User: The target is a peptide maturation system acyl carrier-related protein from Paenibacillus, and the binder is a nanobody.

Target sequence: MDLDQVREEINEIVFDVMGMDKNKLKDENYFYEDLLGEAMQFSPRDLLVLFVHIEERLQIQIPEADILNGCFNSLDRIHSTVCRIIQEKRIKELV

Starting nanobody: QVQLQESGGGLVQAGGSLRLSCAASGSTDGILYMGWYRQAPGKQRELLASISDGGNAIYADSVKDRFTISRDNAKNTVYLQINSLKPEDTAVYYCNSLVIVGPNHFERYWGQGTQVTVSS

How does the starting design sit?

Advisor: It lies against a mostly helical surface. With each chain numbered sequentially, rather than by an antibody scheme, CDR3's Phe106 nestles among the target's Leu47, Leu48, Phe51, Ile67 and Phe72. The binder's Leu32, Tyr33, Leu98 and Ile100 also gather around target Leu48. Salt bridges flank this hydrophobic patch, joining binder Asp53 to target Arg45 and binder Arg108 to target Glu55. All structures and binding effects here are computed, not measured.

User: What does H105I+F106W do in CDR3?

Advisor: It is predicted to improve binding and becomes the parent sequence. Ile105 meets target Leu68 as histidine did, and Trp106 keeps the phenylalanine's hydrophobic partners. The larger ring may fill that pocket better, but the changes come together, so neither can be credited alone.

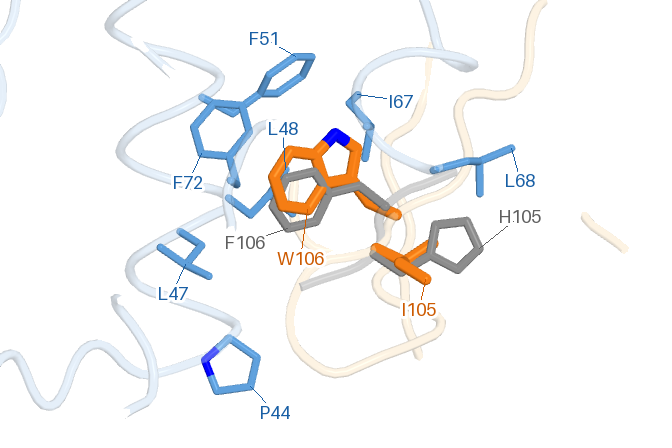
H105I+F106W near target Leu47, Leu48, Phe51, Ile67, Leu68 and Phe72, with old side chains gray, new ones orange and target residues blue. Dashes in these pictures mark polar contacts in a single prediction; only those that persist from model to model count as bonds in the text.

User: What about D53Y in CDR2?

Advisor: Predicted binding is far weaker than for the parent sequence. Asp53 pairs with target Arg45, and the mutant cannot be placed reliably. Trading a small carboxylate for a bulky neutral ring probably removes an electrostatic anchor.

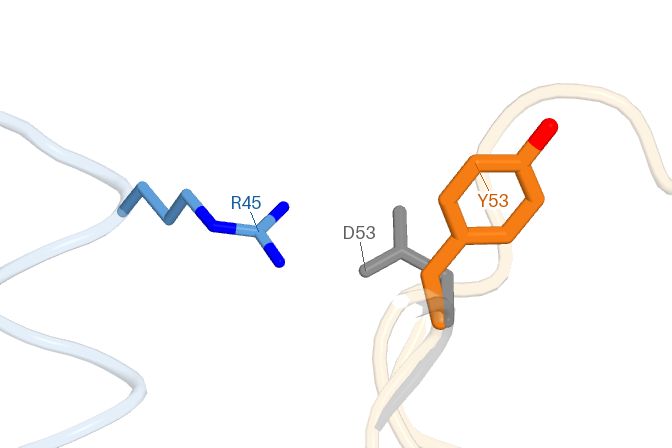
D53Y beside target Arg45, laid onto the parent's pose.

User: How does Y33F+N104G fare?

Advisor: It scores far below the parent sequence. In the parent, CDR1's Tyr33 lies against target Leu48, Val49 and Val52, while CDR3's Asn104 touches target Leu36 and hydrogen-bonds to Asn73. The mutant's pose is uncertain, so the missing hydroxyl, the missing amide and a more flexible loop are all possible causes.

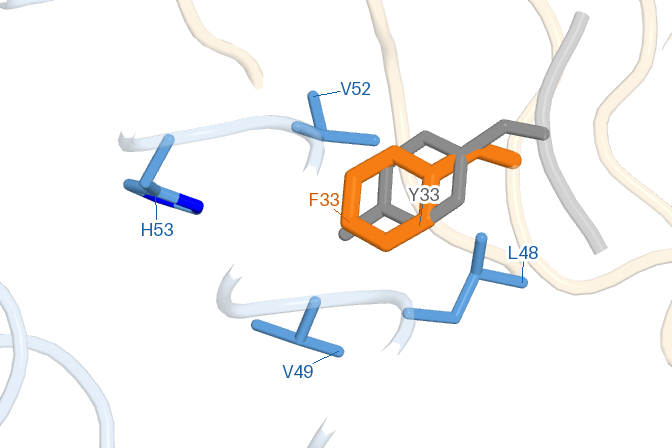
Y33F with target Leu48, Val49, Val52 and His53.

User: And D53Y+W106L?

Advisor: This is a much poorer predicted binder, with no dependable pose. It gives up both the charge facing target Arg45 and the large ring in the hydrophobic pocket. D53Y is already very costly alone, so this says little about leucine.

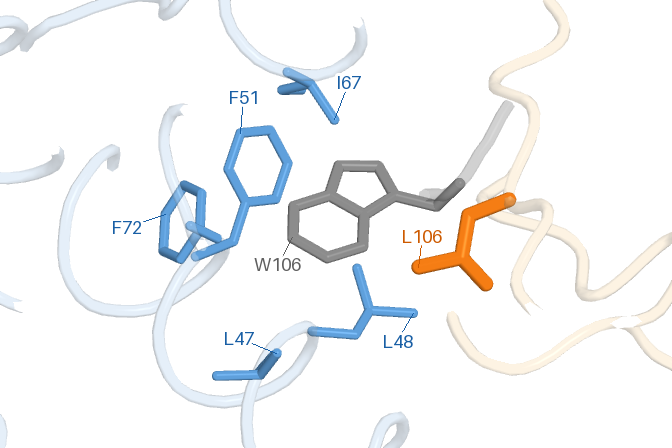
W106L overlaid on the parent's pose among target Leu47, Leu48, Phe51, Ile67 and Phe72.

User: What happens with W106E alone?

Advisor: It is predicted to destabilize the complex severely, and no clear binding mode emerges. Trp106 is surrounded by nonpolar target side chains. Glutamate offers them much less surface, and burying its charge without a partner would likely be expensive.

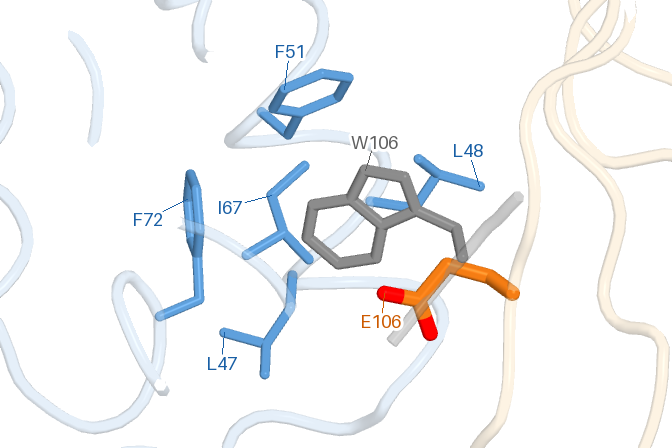
W106E on the parent's pose, with target Leu47, Leu48, Phe51, Ile67 and Phe72.

User: How does Y33W+Y59F compare?

Advisor: It scores below the parent sequence. Trp33 covers target Leu48, Val49 and Val52 as tyrosine did, and CDR2 position 59 only grazes target Glu56 with either ring. The contacts are unchanged and do not explain the drop.

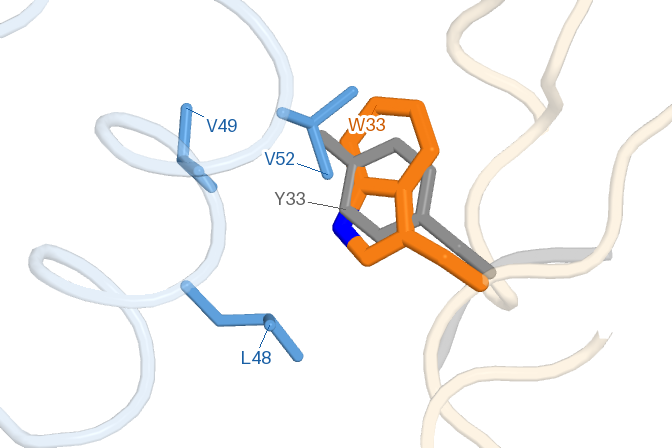
Y33W against target Leu48, Val49 and Val52.

User: What does E107D do in CDR3?

Advisor: It is predicted to impair binding. Glu107 only brushes target Glu64 in the parent, whereas Asp107 holds its negative charge close to that residue. Repulsion between the carboxylates is a plausible cause: even a conservative change can move a charge unfavorably.

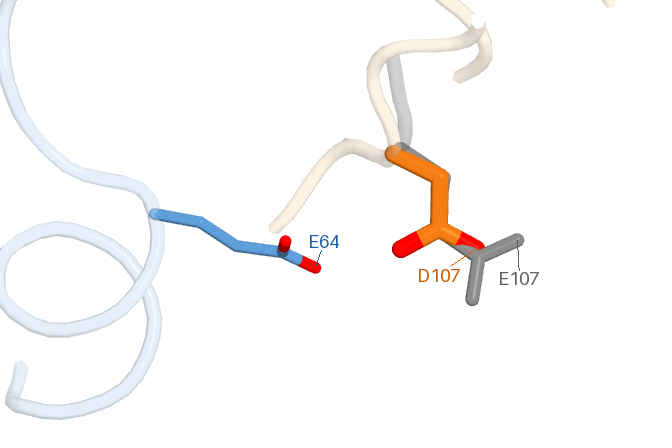
E107D next to target Glu64.

User: And I100F+W106L, both in CDR3?

Advisor: Predicted binding is much weaker. The parent's Ile100 rests on target Pro44 and Leu48, next to the pocket holding Trp106, but the mutant's contacts cannot be trusted. Phenylalanine might crowd one site, or leucine might underfill the other.

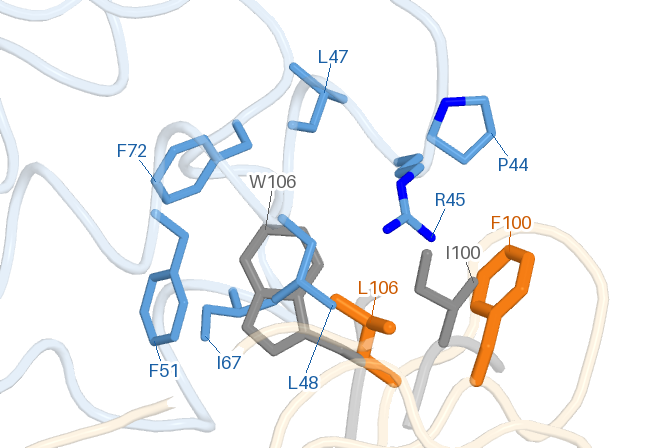
I100F+W106L superimposed on the parent's pose, near target Pro44, Arg45, Leu48, Phe51 and Phe72.

User: What about I100T+P103L in the same loop?

Advisor: This mutant falls far below the parent sequence in score, and its placement is unresolved. Threonine brings a hydroxyl to a position that meets target Pro44 and Leu48. Pro103 only skims target Leu36, Pro44 and Leu47, but its ring may help shape the loop. Either change could contribute.

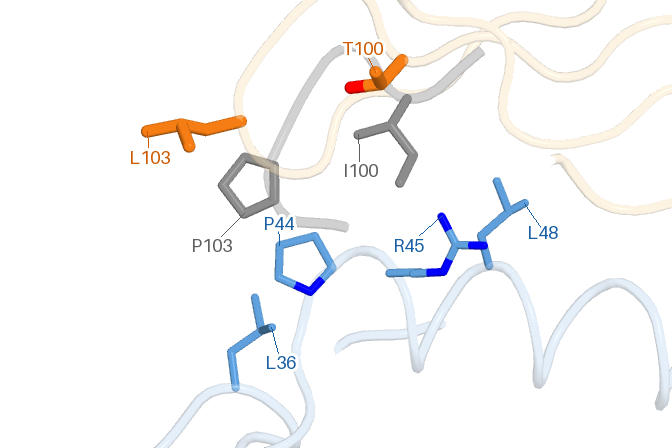
I100T+P103L laid onto the parent's pose, with target Leu36, Pro44, Arg45 and Leu48.

User: How does D53P+G102K come out?

Advisor: It is predicted to impair binding greatly, leaving no convincing pose. Proline cannot replace Asp53's salt bridge to target Arg45, which fits the result for D53Y. Gly102 in CDR3 has no consistent target contact, though lysine there could restrict the loop's backbone.

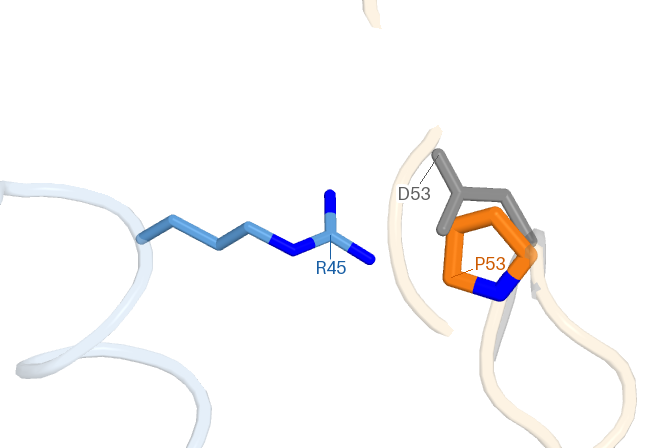
D53P facing target Arg45, overlaid on the parent's pose.

User: And P103I by itself?

Advisor: It is a poorer predicted binder. Ile103 keeps proline's light touches on target Leu36 and Pro44 but not Leu47, and the binder's Ile100 loses its packing against Pro44. That suggests a small rearrangement spreading along the loop.

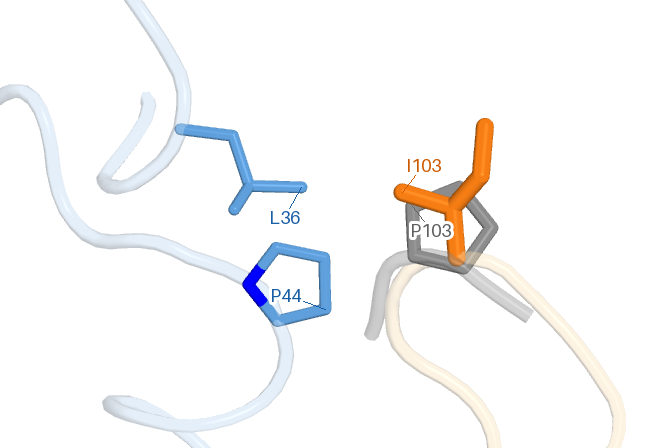
P103I near target Leu36 and Pro44.

User: What is the effect of Y33E+R108S?

Advisor: The pair is predicted to destabilize the complex strongly, and the mutant's orientation is uncertain. A charge replaces the ring covering target Leu48, Val49 and Val52, and serine cannot maintain Arg108's salt bridge to target Glu55. Both look costly, but their effects cannot be separated.

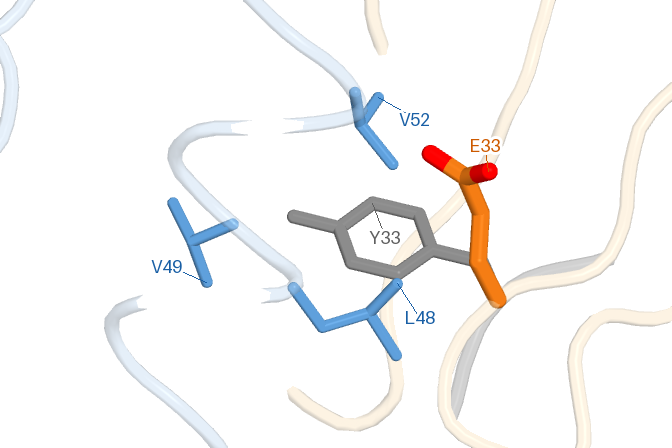
Y33E on the parent's pose beside target Leu48, Val49 and Val52.

User: What about N104Y?

Advisor: Predicted binding is far stronger, and this mutant becomes the parent sequence. Asn104 touched target Leu36 and hydrogen-bonded to Asn73. Tyr104 packs against both, as well as target Asp34, which is now its hydrogen-bond partner. The binder's Ile105 also gains contact with target Ile67. Tyrosine probably suits these target loops because it combines a broad ring for packing with a longer reach to a polar partner.

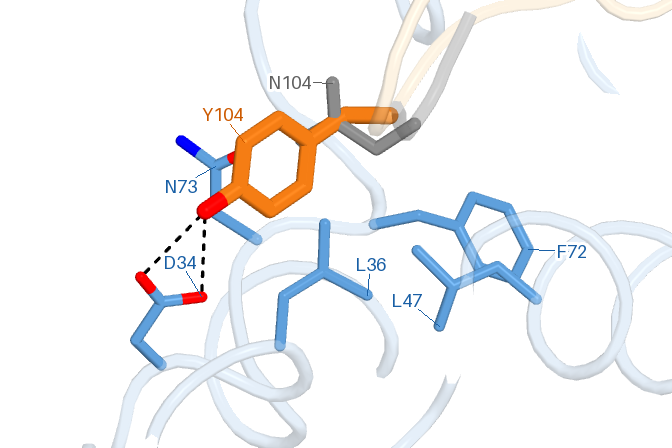
N104Y among target Asp34, Leu36, Leu47, Phe72 and Asn73.

User: How does L32M+E107L fare?

Advisor: It scores above the parent sequence and replaces it. In CDR1, Met32 keeps leucine's contacts with target Arg45 and Leu48. Leu107 packs against target Glu64, where Glu107 had placed a like charge, although Ile105 loses contact with target Ile67 and Leu68. Relief of repulsion would fit the E107D result, but methionine may contribute too.

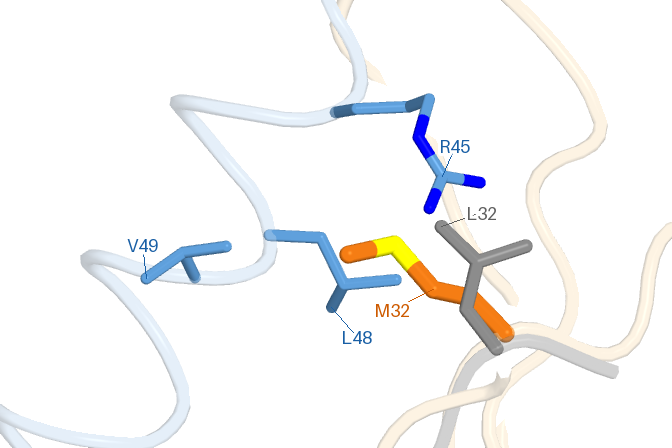
L32M with target Arg45, Leu48 and Val49.

User: And D53E+I100L?

Advisor: Predicted binding is weaker. Glu53 preserves the salt bridge to target Arg45, while Leu100 touches target Pro44 instead of Arg45 and Leu48, isoleucine's partners in this parent. The shifted packing may be responsible, or the longer acid may bridge less comfortably.

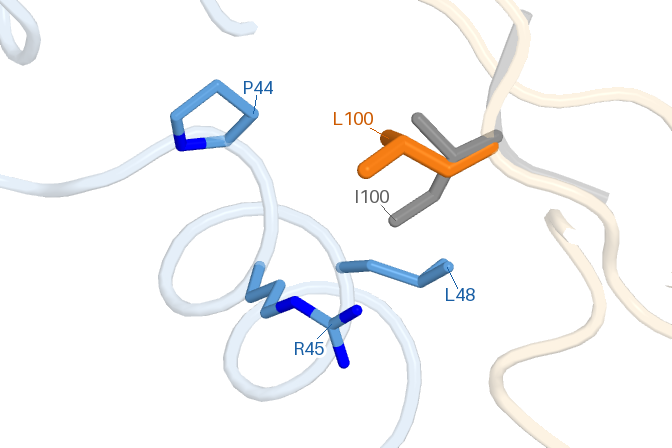
I100L near target Pro44, Arg45 and Leu48.

User: What does W106V+L107D do?

Advisor: It makes a far poorer predicted binder, without a trustworthy pose. Valine is probably too small for the pocket that tryptophan occupies, and aspartate returns a negative charge to the position facing target Glu64.

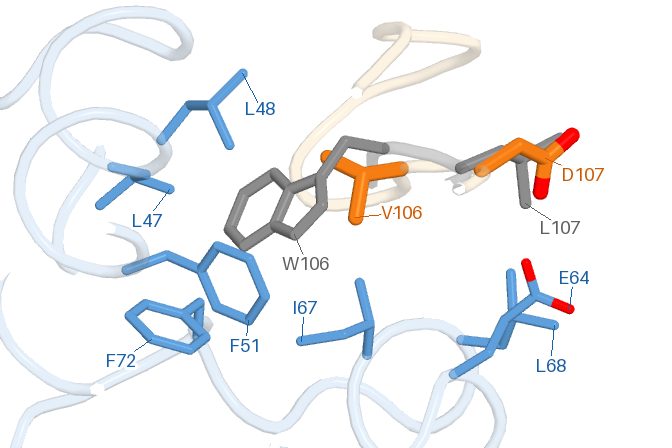
W106V+L107D laid onto the parent's pose, with target residues including Leu48, Phe51, Glu64, Ile67 and Phe72.

User: How about P103K?

Advisor: It scores about level with the parent sequence, which is retained. Lysine packs against target Leu36, replacing proline's glancing contacts with Leu36, Pro44 and Leu47. Proline therefore seems dispensable in this background, with the firmer contact perhaps offsetting its loss.

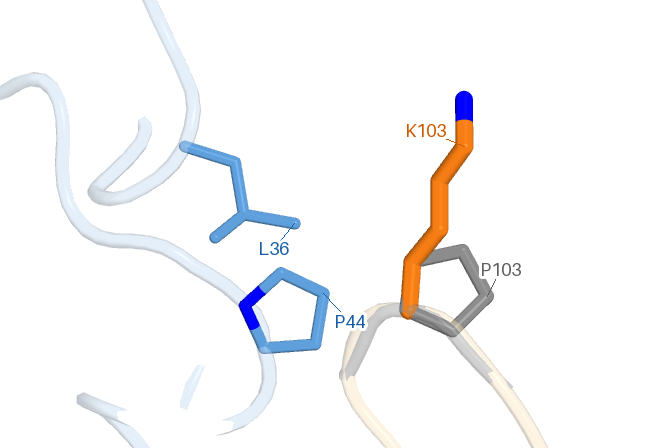
P103K beside target Leu36 and Pro44.

User: And I100D?

Advisor: This change is predicted to impair binding. Ile100 lies against target Arg45 and Leu48, whereas aspartate makes no lasting contact, even with the oppositely charged arginine. The binder's Ile105 regains target Ile67 and Leu68, but that apparently does not make up for the lost packing.

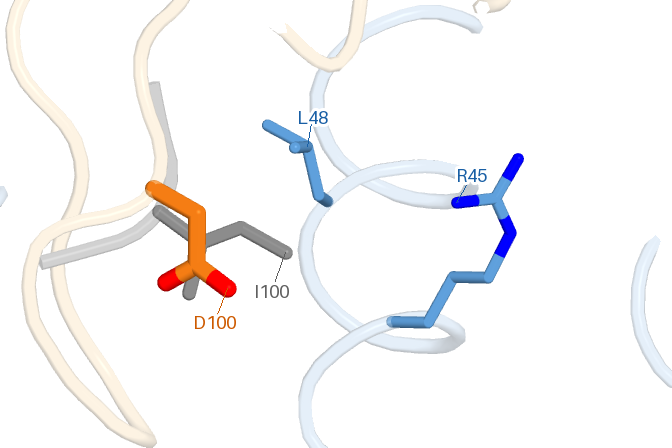
I100D with target Arg45 and Leu48.

User: Which design is best overall?

Advisor: The one carrying L32M+N104Y+H105I+F106W+E107L. Its predicted binding is far stronger than the starting design's, and its interface is modelled with confidence.

Final sequence: QVQLQESGGGLVQAGGSLRLSCAASGSTDGIMYMGWYRQAPGKQRELLASISDGGNAIYADSVKDRFTISRDNAKNTVYLQINSLKPEDTAVYYCNSLVIVGPYIWLRYWGQGTQVTVSS

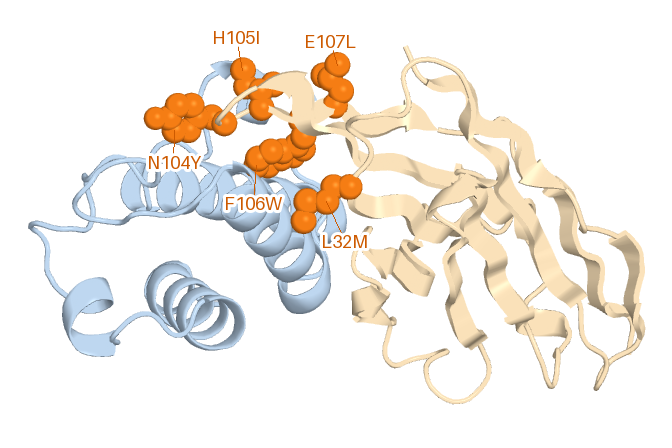
The whole final complex, with the target pale blue, the binder pale orange and side chains that differ from the start as orange spheres.

User: What does this target want from a binder?

Advisor: The predictions favor a hydrophobic center with matched polar edges. At the center, they favor a large aromatic at binder position 106 for the pocket around target Phe51 and Phe72, with Tyr33, Ile100 and nonpolar residues at 32 and 98 covering target Leu48.

At the edges, the clearest single gain comes from Tyr104, which reaches target Asp34. The predictions also favor Asp53 opposite target Arg45. Keeping Arg108 opposite target Glu55 and an uncharged residue at 107 beside target Glu64 looks helpful, though that rests largely on paired changes. Binder position 103 tolerates lysine as well as proline, but isoleucine scores lower.

They disfavor acids at binder positions 100, 106 and 107, and losing the acid at 53. Mutants that shrink Trp106 to an aliphatic residue or replace Tyr33 are also poorer predicted binders, though each carries a second change.